Mutating a nanobody against a bacterial dehydratase

The target is 3-hydroxydecanoyl-[acyl-carrier-protein] dehydratase, an enzyme of bacterial fatty acid synthesis. The site lies mostly on its strands, with an adjoining helix and loop.

Target sequence: MKIKYEDFKKKTTFSKEEMVALTWGHLIKDPPPEGIPALPAPPLLMVDRVLSVEHTGSRGKIIAETDIHLDDWFFQCHFRHDPVKPGCLGVDAIWQLLGLYISLRGGVGSGRALGAKEVDFFGQIRPHNKVVRYEVSIRRYSHLEQQGVSMVLGDGSVFVDGEQVYQINQAKVGSFLNIRYDDYPLKSQHAIGGVMAVNRMEETI

Starting nanobody: QVQLVESGGGLVQAGGSLRLSCAASGSIDDMMFMGWYRQAPGKQRELVAAIFTGGITKYADSVKGRFTLSRDNAKNTVYLQMNSLKPEDTAVYYCNVLADEHYWGQGTQVTVSS

Modelled complex:
């Protein structure tokens, strides 16, 4: 299933299998040594498939979708007797797609959501719904070679079964080379259980 | 349009300190970062320090540990505290804002004598 990095950058569609493989580092066989901005893996991945990616100059557009299932984890806990998909996951989906866009434009490094100017919720995504559609318009992509930074500014509209439920304006994502935390991989004495993998040599496929 | 007001340059002996300031105003709603570049004669303009939306800062390796960038968010102003100055820091320092495009200040001369 792995593809060359140069072919990845030319992709305009992604299947669910390809999206999941990308999140785990199993899609690209020759990734840049600096890494690409990572997408969150399931269950935080909010995108099943990408239907189109376009770009011209500093502008672009992404259309993507995810299916709704009754057994989605958030319906089981958000909220008791009132299942509704958290609106913040729709906001994160827009940031996830902006991060993917950076990767497709050749950006490298660690990804960070940097904010949004405006977020409005007009409706809810509920268990009887079928398909969520994301429409992302890229206002500006900037590659800042000397700074080791790529940045994207865009707007996202979120629809469920054809009806717009969210609007996120001026969402910002960046990828940054050489982000370092002096305390990596320090964990506190209160961190009991679990696994903290902080470099590739500690992970096995 | 974005307007930038710079201050704080001058002449100082090696080992000394200066503080630069830059205030941004105007159409800055989609601002991505504010920071400082410098240009020595015959050299390309280079990044000194920048603060990005989201609070991430970047420094040139040659100034890390000696220069500190800070921001007053209410005034859209950044400050560059320059300590332990070296003759190699001599340059024109330019405030830069990236919004819809790069906007530049007029530049302020920093001269470090040995």
């Amino acid at each position: 299933m792995k593809i060359k990095y140069e072919d990845f950058k030319k992709k305009t569609t992604f299947s669910k299998e390809e999206m999941v493989a990308l999140t785990w580092g199993h899609l690209i066989k020759d990734p840049p040594p600096e890494g690409i901005p990572a997408l969150p893996a399931p269950p935080l991945l909010m995108v099943d498939r990408v239907l189109s990616v376009e770009h011209t100059g500093s502008r672009g557009k992404i259309i993507a979708e995810t299916d709704i299932h009754l057994d989605d984890w958030f319906f089981q806990c958000h909220f008791r007797h009132d299942p509704v998909k958290p609106g913040c996951l729709g906001v994160d989906a827009i940031w996830q797609l902006l991060g993917l866009y950076i990767s497709l434009r050749g950006g490298v490094g660690s990804g960070r959501a940097l904010g949004a100017k405006e977020v409005d919720f007009f409706g809810q995504i509920r268990p009887h719904n079928k398909v969520v559609r994301y429409e992302v318009s890229i206002r500006r992509y900037s590659h800042l070679e000397q700074q080791g930074v790529s940045m994207v500014l865009g707007d996202g509209s979120v629809f469920v079964d054809g009806e717009q439920v969210y609007q996120i304006n001026q969402a910002k994502v960046g990828s940054f080379l050489n982000i370092r935390y002096d305390d990596y991989p320090l964990k506190s004495q209160h961190a009991i259980g679990g696994v903290m993998a902080v470099n590739r040599m500690e992970e096995t496929i | 349009q974005v307007q930038l007001v710079e201050s704080g340059g001058g002449l100082v002996q090696a080992g000394g300190s200066l503080r630069l300031s830059c205030a941004a105003s105007g159409s800055i709603d989609d601002m991505m970062f504010m920071g400082w570049y410098r240009q020595a004669p015959g050299k390309q303009r280079e990044l000194v320090a920048a603060i990005f939306t989201g609070g991430i800062t970047k420094y040139a390796d040659s100034v890390k540990g000696r220069f500190t960038l800070s921001r007053d968010n209410a005034k859209n102003t950044v400050y560059l505290q320059m300590n332990s100055l070296k003759p190699e820091d001599t340059a024109v320092y330019y405030c830069n804002v990236l919004a819809d495009e790069h906007y530049w200040g007029q530049g302020t001369q920093v001269t470090v004598s040995s």

On the target, the site includes hydrophobic Leu144, Val149, Met151, Leu153 and Phe176, polar Gln146 and Gln147, and basic Lys117, Arg139, Arg140 and Lys172. Numbering is sequential along each chain, not by an antibody scheme. All structures and outcomes here are computed, not measured. Each round mutates the working design, the best nanobody so far, and is compared with it. Mutated residues are always the binder's, and their contact partners the target's.

Round 1. Gly54 in CDR2 grazes Leu114, and Ala99 in CDR3 makes a backbone hydrogen bond to Arg140. What does Gly54→Asp/Ala99→Val do?

Result: The variant ranks lower and is dropped. It cannot be placed reliably on the target, so no contacts explain the loss.

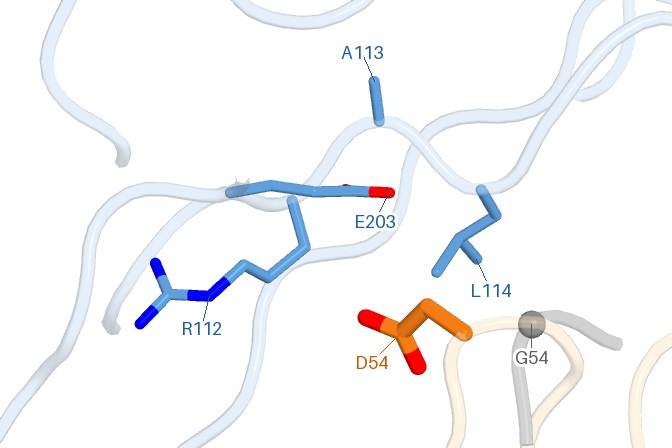
Gly54→Asp is shown near Arg112, Ala113 and Leu114, with the old side chain gray, the new one orange and target residues blue. The close-ups each come from a single predicted structure, whose polar contacts are dashed; the text follows the consensus of the predictions, so the two can differ.

Round 2. Phe52 in CDR2 rests against Gln147, Val149, Met151 and Phe176, and Leu98 in CDR3 against Leu144. How does Phe52→Tyr/Leu98→Lys fare?

Result: Predicted binding is about the same, and the working design stays. Tyr52 keeps the hydrophobic contacts and hydrogen-bonds to Gln147, while Lys98 leaves Leu144 and puts a positive charge near Arg140. A gain and a penalty may cancel.

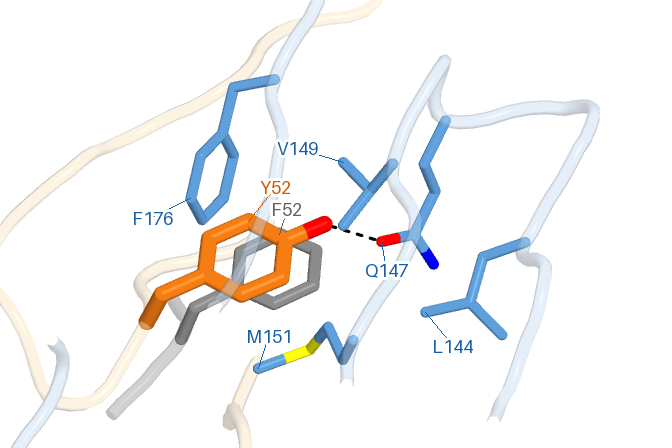
Phe52→Tyr is shown with target Leu144, Gln147, Val149, Met151 and Phe176.

Round 3. Phe33 in CDR1 lies against Leu144, and Lys58 in CDR2 hydrogen-bonds to the backbone of Gln147 and Leu177. What follows from Phe33→Trp/Lys58→Asp?

Result: The pair is predicted to be harmful and is discarded. No dependable pose emerges. Aspartate cannot donate hydrogen bonds as lysine does, but tryptophan's bulk could also be responsible.

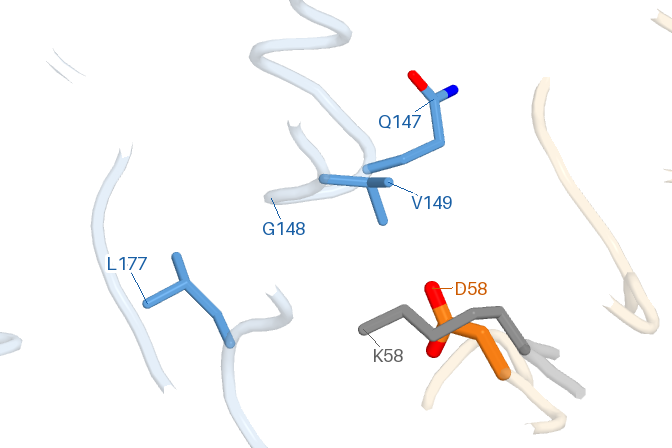
Lys58→Asp is shown with target Gln147, Gly148, Val149 and Leu177.

Round 4. Ala50 and Thr57, both in CDR2, have no lasting contact with the target. What does Ala50→Ser/Thr57→Ile change?

Result: The modelled interface improves, and both mutations are kept. Ser50 hydrogen-bonds to Gln147, while Ile57 finds no steady partner. Elsewhere, binder Leu47 engages Gln146 and Met32 meets Lys172, although Asp30 loses its bonds to Arg140 and Ile56 leaves Arg112. The new hydroxyl is a plausible cause, but neither mutation is tested alone.

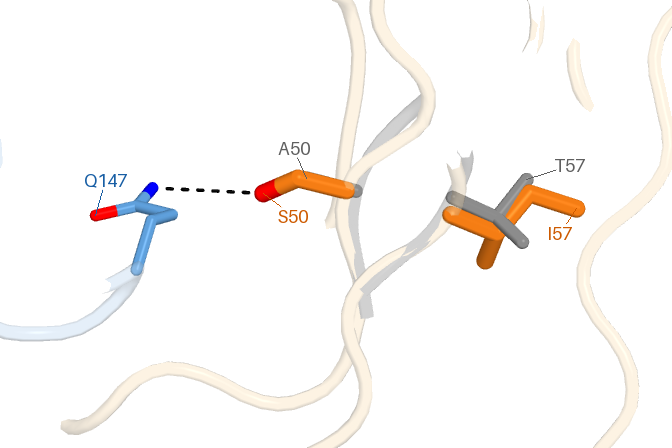
Ala50→Ser/Thr57→Ile is shown with target Gln147.

Round 5. Met31 in CDR1 makes a backbone hydrogen bond to Lys172, and Lys58 now bonds to the backbone of Leu177. How does Met31→Asn/Lys58→Arg compare?

Result: It ranks about level and is not adopted. Asn31 keeps the backbone bond and Arg58 adds one to Gln147's backbone, while binder Asp29 loses its bond to Lys172. Arginine seems able to stand in for lysine.

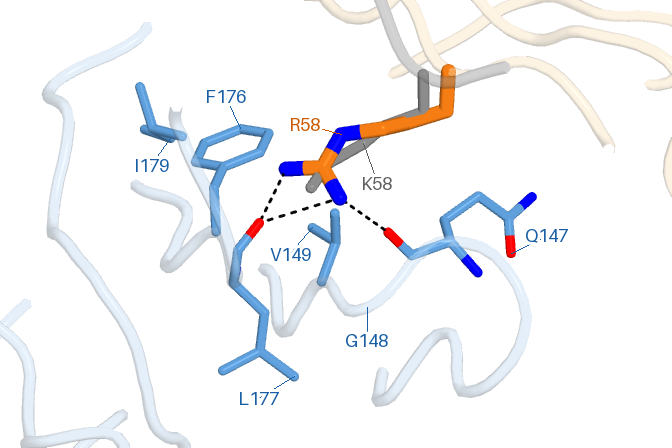
Lys58→Arg is shown with target Gln147, Val149, Phe176 and Leu177.

Round 6. Asp30 in CDR1 only skims Arg140, Leu153, Gln170 and Lys172, while Phe52 sits against Leu144, Gln147, Val149, Met151 and Phe176. What comes of Asp30→Glu/Phe52→Tyr?

Result: The prediction hardly moves, so the working design stands. Glu30 forms salt bridges with Arg139 and Arg140 and touches Leu153. Tyr52 hydrogen-bonds to Gln147 but leaves Leu144, and binder Ser50 loses its own bond to Gln147. The hydroxyls may compete for that glutamine.

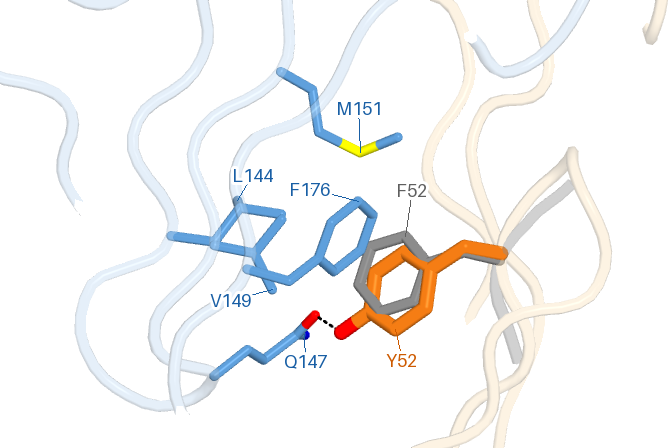
Phe52→Tyr is shown among target Leu144, Gln147, Val149, Met151 and Phe176.

Round 7. Met31 still bonds through its backbone to Lys172, and Phe52 covers the patch around Met151. What is the effect of Met31→Phe/Phe52→Ile?

Result: Predicted binding is far weaker, and the pair is rejected. There is no trustworthy pose to inspect. Isoleucine may fail to cover the patch as a flat ring does, though Phe31 could contribute too.

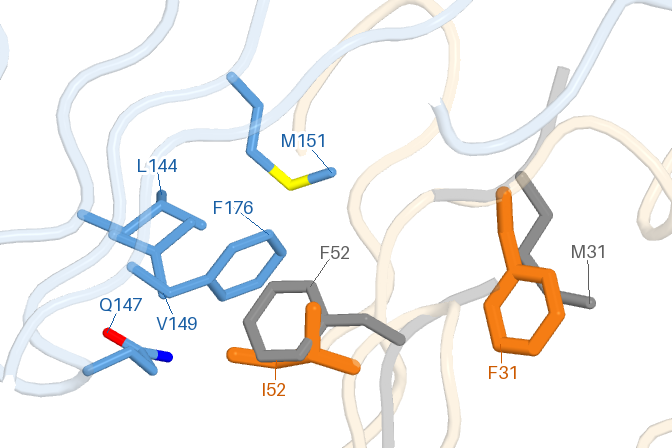
Met31→Phe/Phe52→Ile is shown with target Leu144, Gln147, Val149, Met151 and Phe176.

Round 8. Asp30 remains in glancing contact with Leu153 and its neighbors, and Asp100 in CDR3 makes a backbone hydrogen bond to Arg140. Where does Asp30→Ser/Asp100→Glu rank?

Result: It comes out ahead in the prediction and becomes the working design. Ser30 settles against Leu153, and Glu100 keeps the backbone bond while adding a salt bridge to Arg139. Glutamate's extra methylene probably supplies the reach, although the credit cannot be divided.

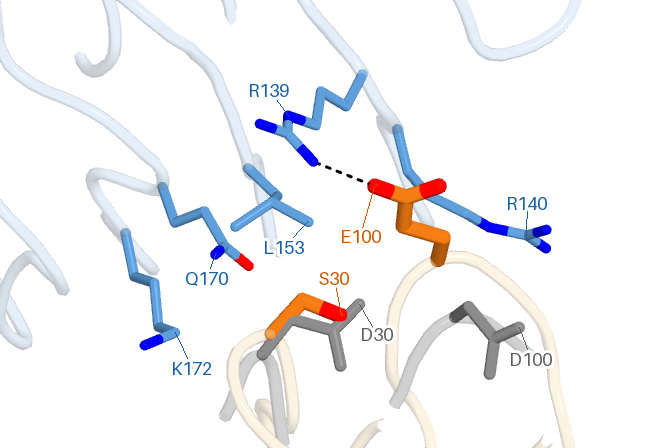
Asp30→Ser/Asp100→Glu is shown with target Arg139, Arg140, Leu153, Gln170 and Lys172.

Round 9. Lys58 touches Gln147 and bonds to Leu177's backbone, while Glu100 engages Arg139 and Arg140. What happens with Lys58→Arg/Glu100→Gly?

Result: The modelled interface deteriorates, and neither mutation is kept. Gly100 retains the backbone bond but forfeits the salt bridge, and binder Ser30 and Leu98 lose their packing. Arg58 again adds a bond to Gln147's backbone. Since it appeared harmless in round 5, glycine is the likelier cause.

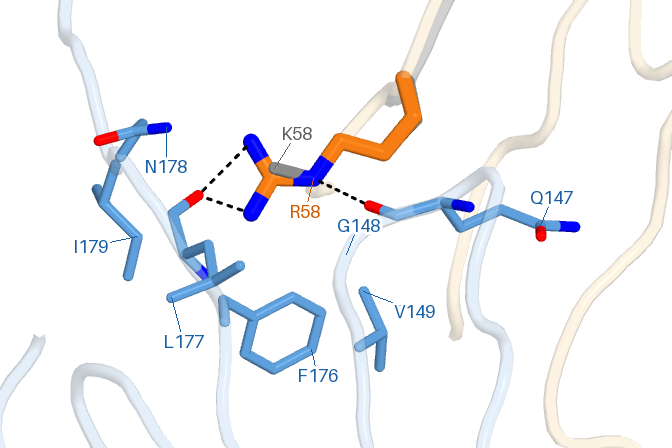
Lys58→Arg is shown beside target Gln147, Val149, Phe176 and Leu177.

Round 10. Met32 in CDR1 lies across Met151, Leu153 and Lys172, and Phe52 holds its usual patch. How does Met32→Thr/Phe52→Tyr fare?

Result: This variant ranks far lower and is set aside, with no reliable placement on the target. Tyr52 was tolerated in rounds 2 and 6, so suspicion falls on threonine, probably too short to replace methionine's packing.

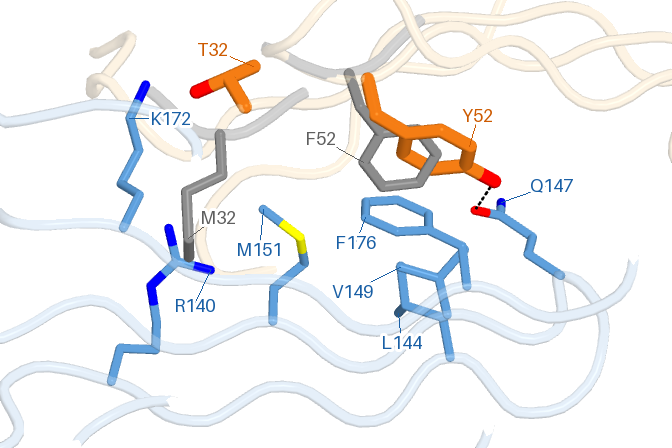
Met32→Thr/Phe52→Tyr is shown with target Leu144, Val149, Met151, Lys172 and Phe176.

Round 11. Ser50 hydrogen-bonds to Gln147, and Ala99 now just brushes Arg140. What does Ser50→Ala/Ala99→Glu do?

Result: It comes out behind in the prediction, leaving the working design unchanged. Ala50 loses the bond, Glu99 forms no salt bridge, and binder Asp29 parts from Lys117. This fits a useful hydroxyl at 50, a poor fit for glutamate at 99, or both.

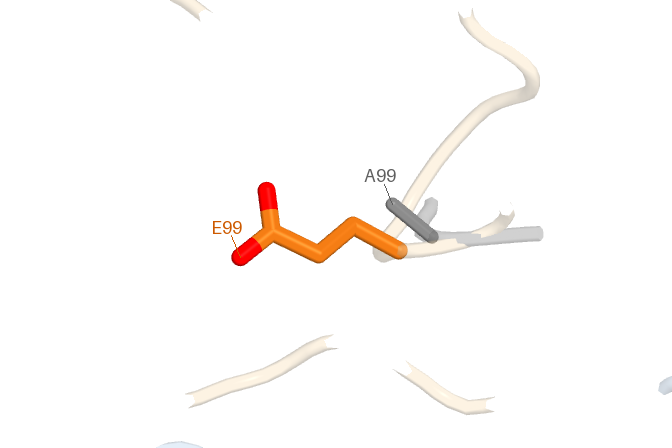
Ala99→Glu is shown, with no target residue near enough to be drawn.

Round 12. Ile56 in CDR2 leans on Phe176, and His102 in CDR3 lightly touches Arg140 and Leu144. What follows from Ile56→Trp/His102→Glu?

Result: The pair is predicted to be harmless, but brings no clear gain and is not kept. Trp56 spreads over Arg112, Phe176 and Ile179, Glu102 only grazes Arg140, and binder Asp29 loses its bond to Lys172. Broader contact need not raise the ranking.

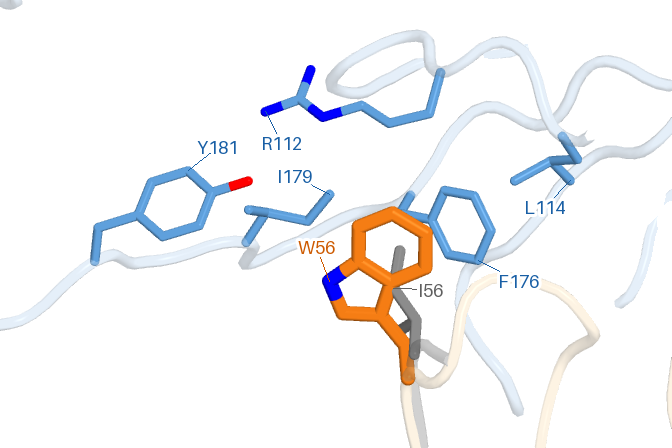
Ile56→Trp is shown with target Arg112, Leu114, Phe176, Ile179 and Tyr181.

Round 13. Phe33 rests on Leu144, and His102 still makes only slight contact with Arg140 and Leu144. How does Phe33→Gln/His102→Asp compare?

Result: Predicted binding is stronger, and both mutations join the working design. Gln33 makes little contact, but Asp102 forms a salt bridge with Arg140. Nearby, binder Leu98 meets Ser142, Ala99 regains its backbone bond to Arg140, and Glu100 lies against Arg139. Aspartate may position its charge better than glutamate did, or Gln33 may let CDR3 settle.

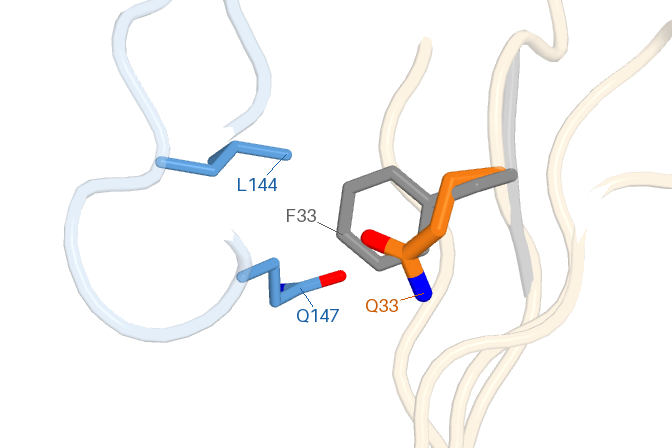
Phe33→Gln is shown with target Leu144 and Gln147.

Round 14. Gly54 skims Leu114, and Ala99 has its backbone bond to Arg140. What is the effect of Gly54→Ile/Ala99→Leu?

Result: The variant ranks lower and is dropped. Ile54 contacts Arg112 and Leu114, and Leu99 keeps the bond. However, binder Asp29 loses its salt bridge to Lys117 and its bond to Lys172, and Leu98 leaves Ser142. The added bulk may displace the loops.

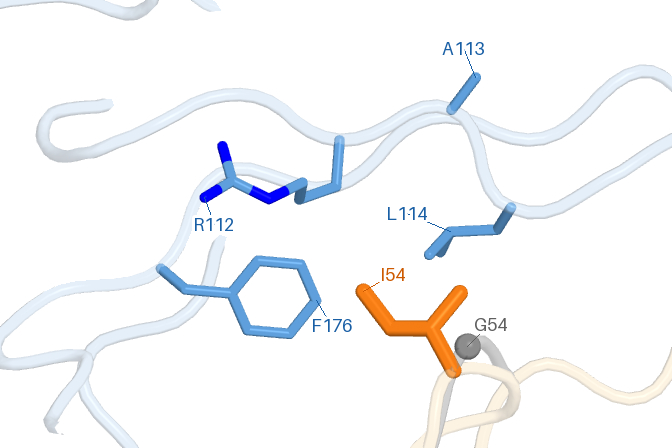
Gly54→Ile is shown with target Arg112, Ala113, Leu114 and Phe176.

Round 15. Ala99 and Asp102 both engage Arg140, by backbone hydrogen bond and salt bridge respectively. What comes of Ala99→Ser/Asp102→Leu?

Result: The modelled interface deteriorates, so the working design is retained. Both new residues merely brush Arg140. Binder Glu101 picks up a salt bridge to it, apparently without making up the loss.

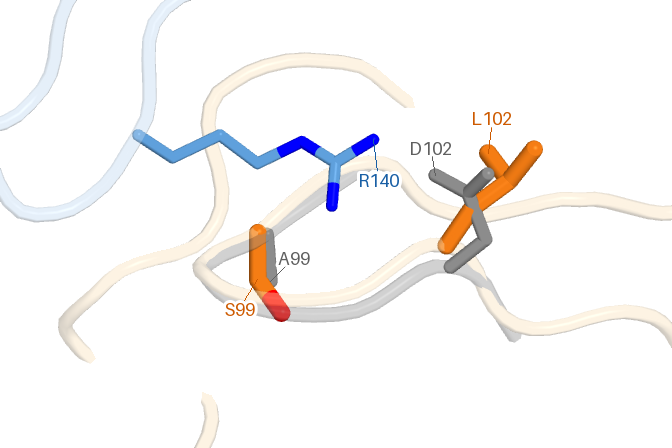
Ala99→Ser/Asp102→Leu is shown with target Arg140.

The best design overall comes from round 13 and carries Asp30→Ser/Phe33→Gln/Ala50→Ser/Thr57→Ile/Asp100→Glu/His102→Asp. It ranks far higher than the start, and its interface is predicted with moderate confidence.

Final nanobody: QVQLVESGGGLVQAGGSLRLSCAASGSIDSMMQMGWYRQAPGKQRELVASIFTGGIIKYADSVKGRFTLSRDNAKNTVYLQMNSLKPEDTAVYYCNVLAEEDYWGQGTQVTVSS

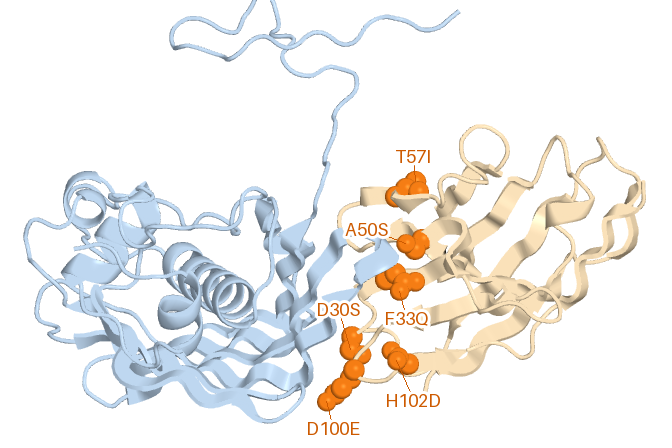
The whole final complex is shown with the target pale blue, the binder pale orange and side chains that differ from the start as orange spheres.

The predictions favor a binder that covers this target's hydrophobic patch: an aromatic ring at 52 over Leu144, Val149, Met151 and Phe176, a long methionine at 32 over Met151 and Leu153, and nonpolar side chains at 56 and 98. Around target Gln147 they favor hydrogen bonds from binder Tyr37 and Ser50, with lysine or arginine at 58 reaching Leu177's backbone. They also favor acids placed to meet the target's basic residues: binder Asp29 at Lys117, Glu100 at Arg139 and Asp102 at Arg140.

They argue against shortening Met32, removing the ring at 52, reversing the charge at 58, or removing the acids at 100 and 102. Gly54 and Ala99 seem best left small, since every pair replacing either ranks lower. All mutations come in pairs, so these preferences for single positions remain inferences.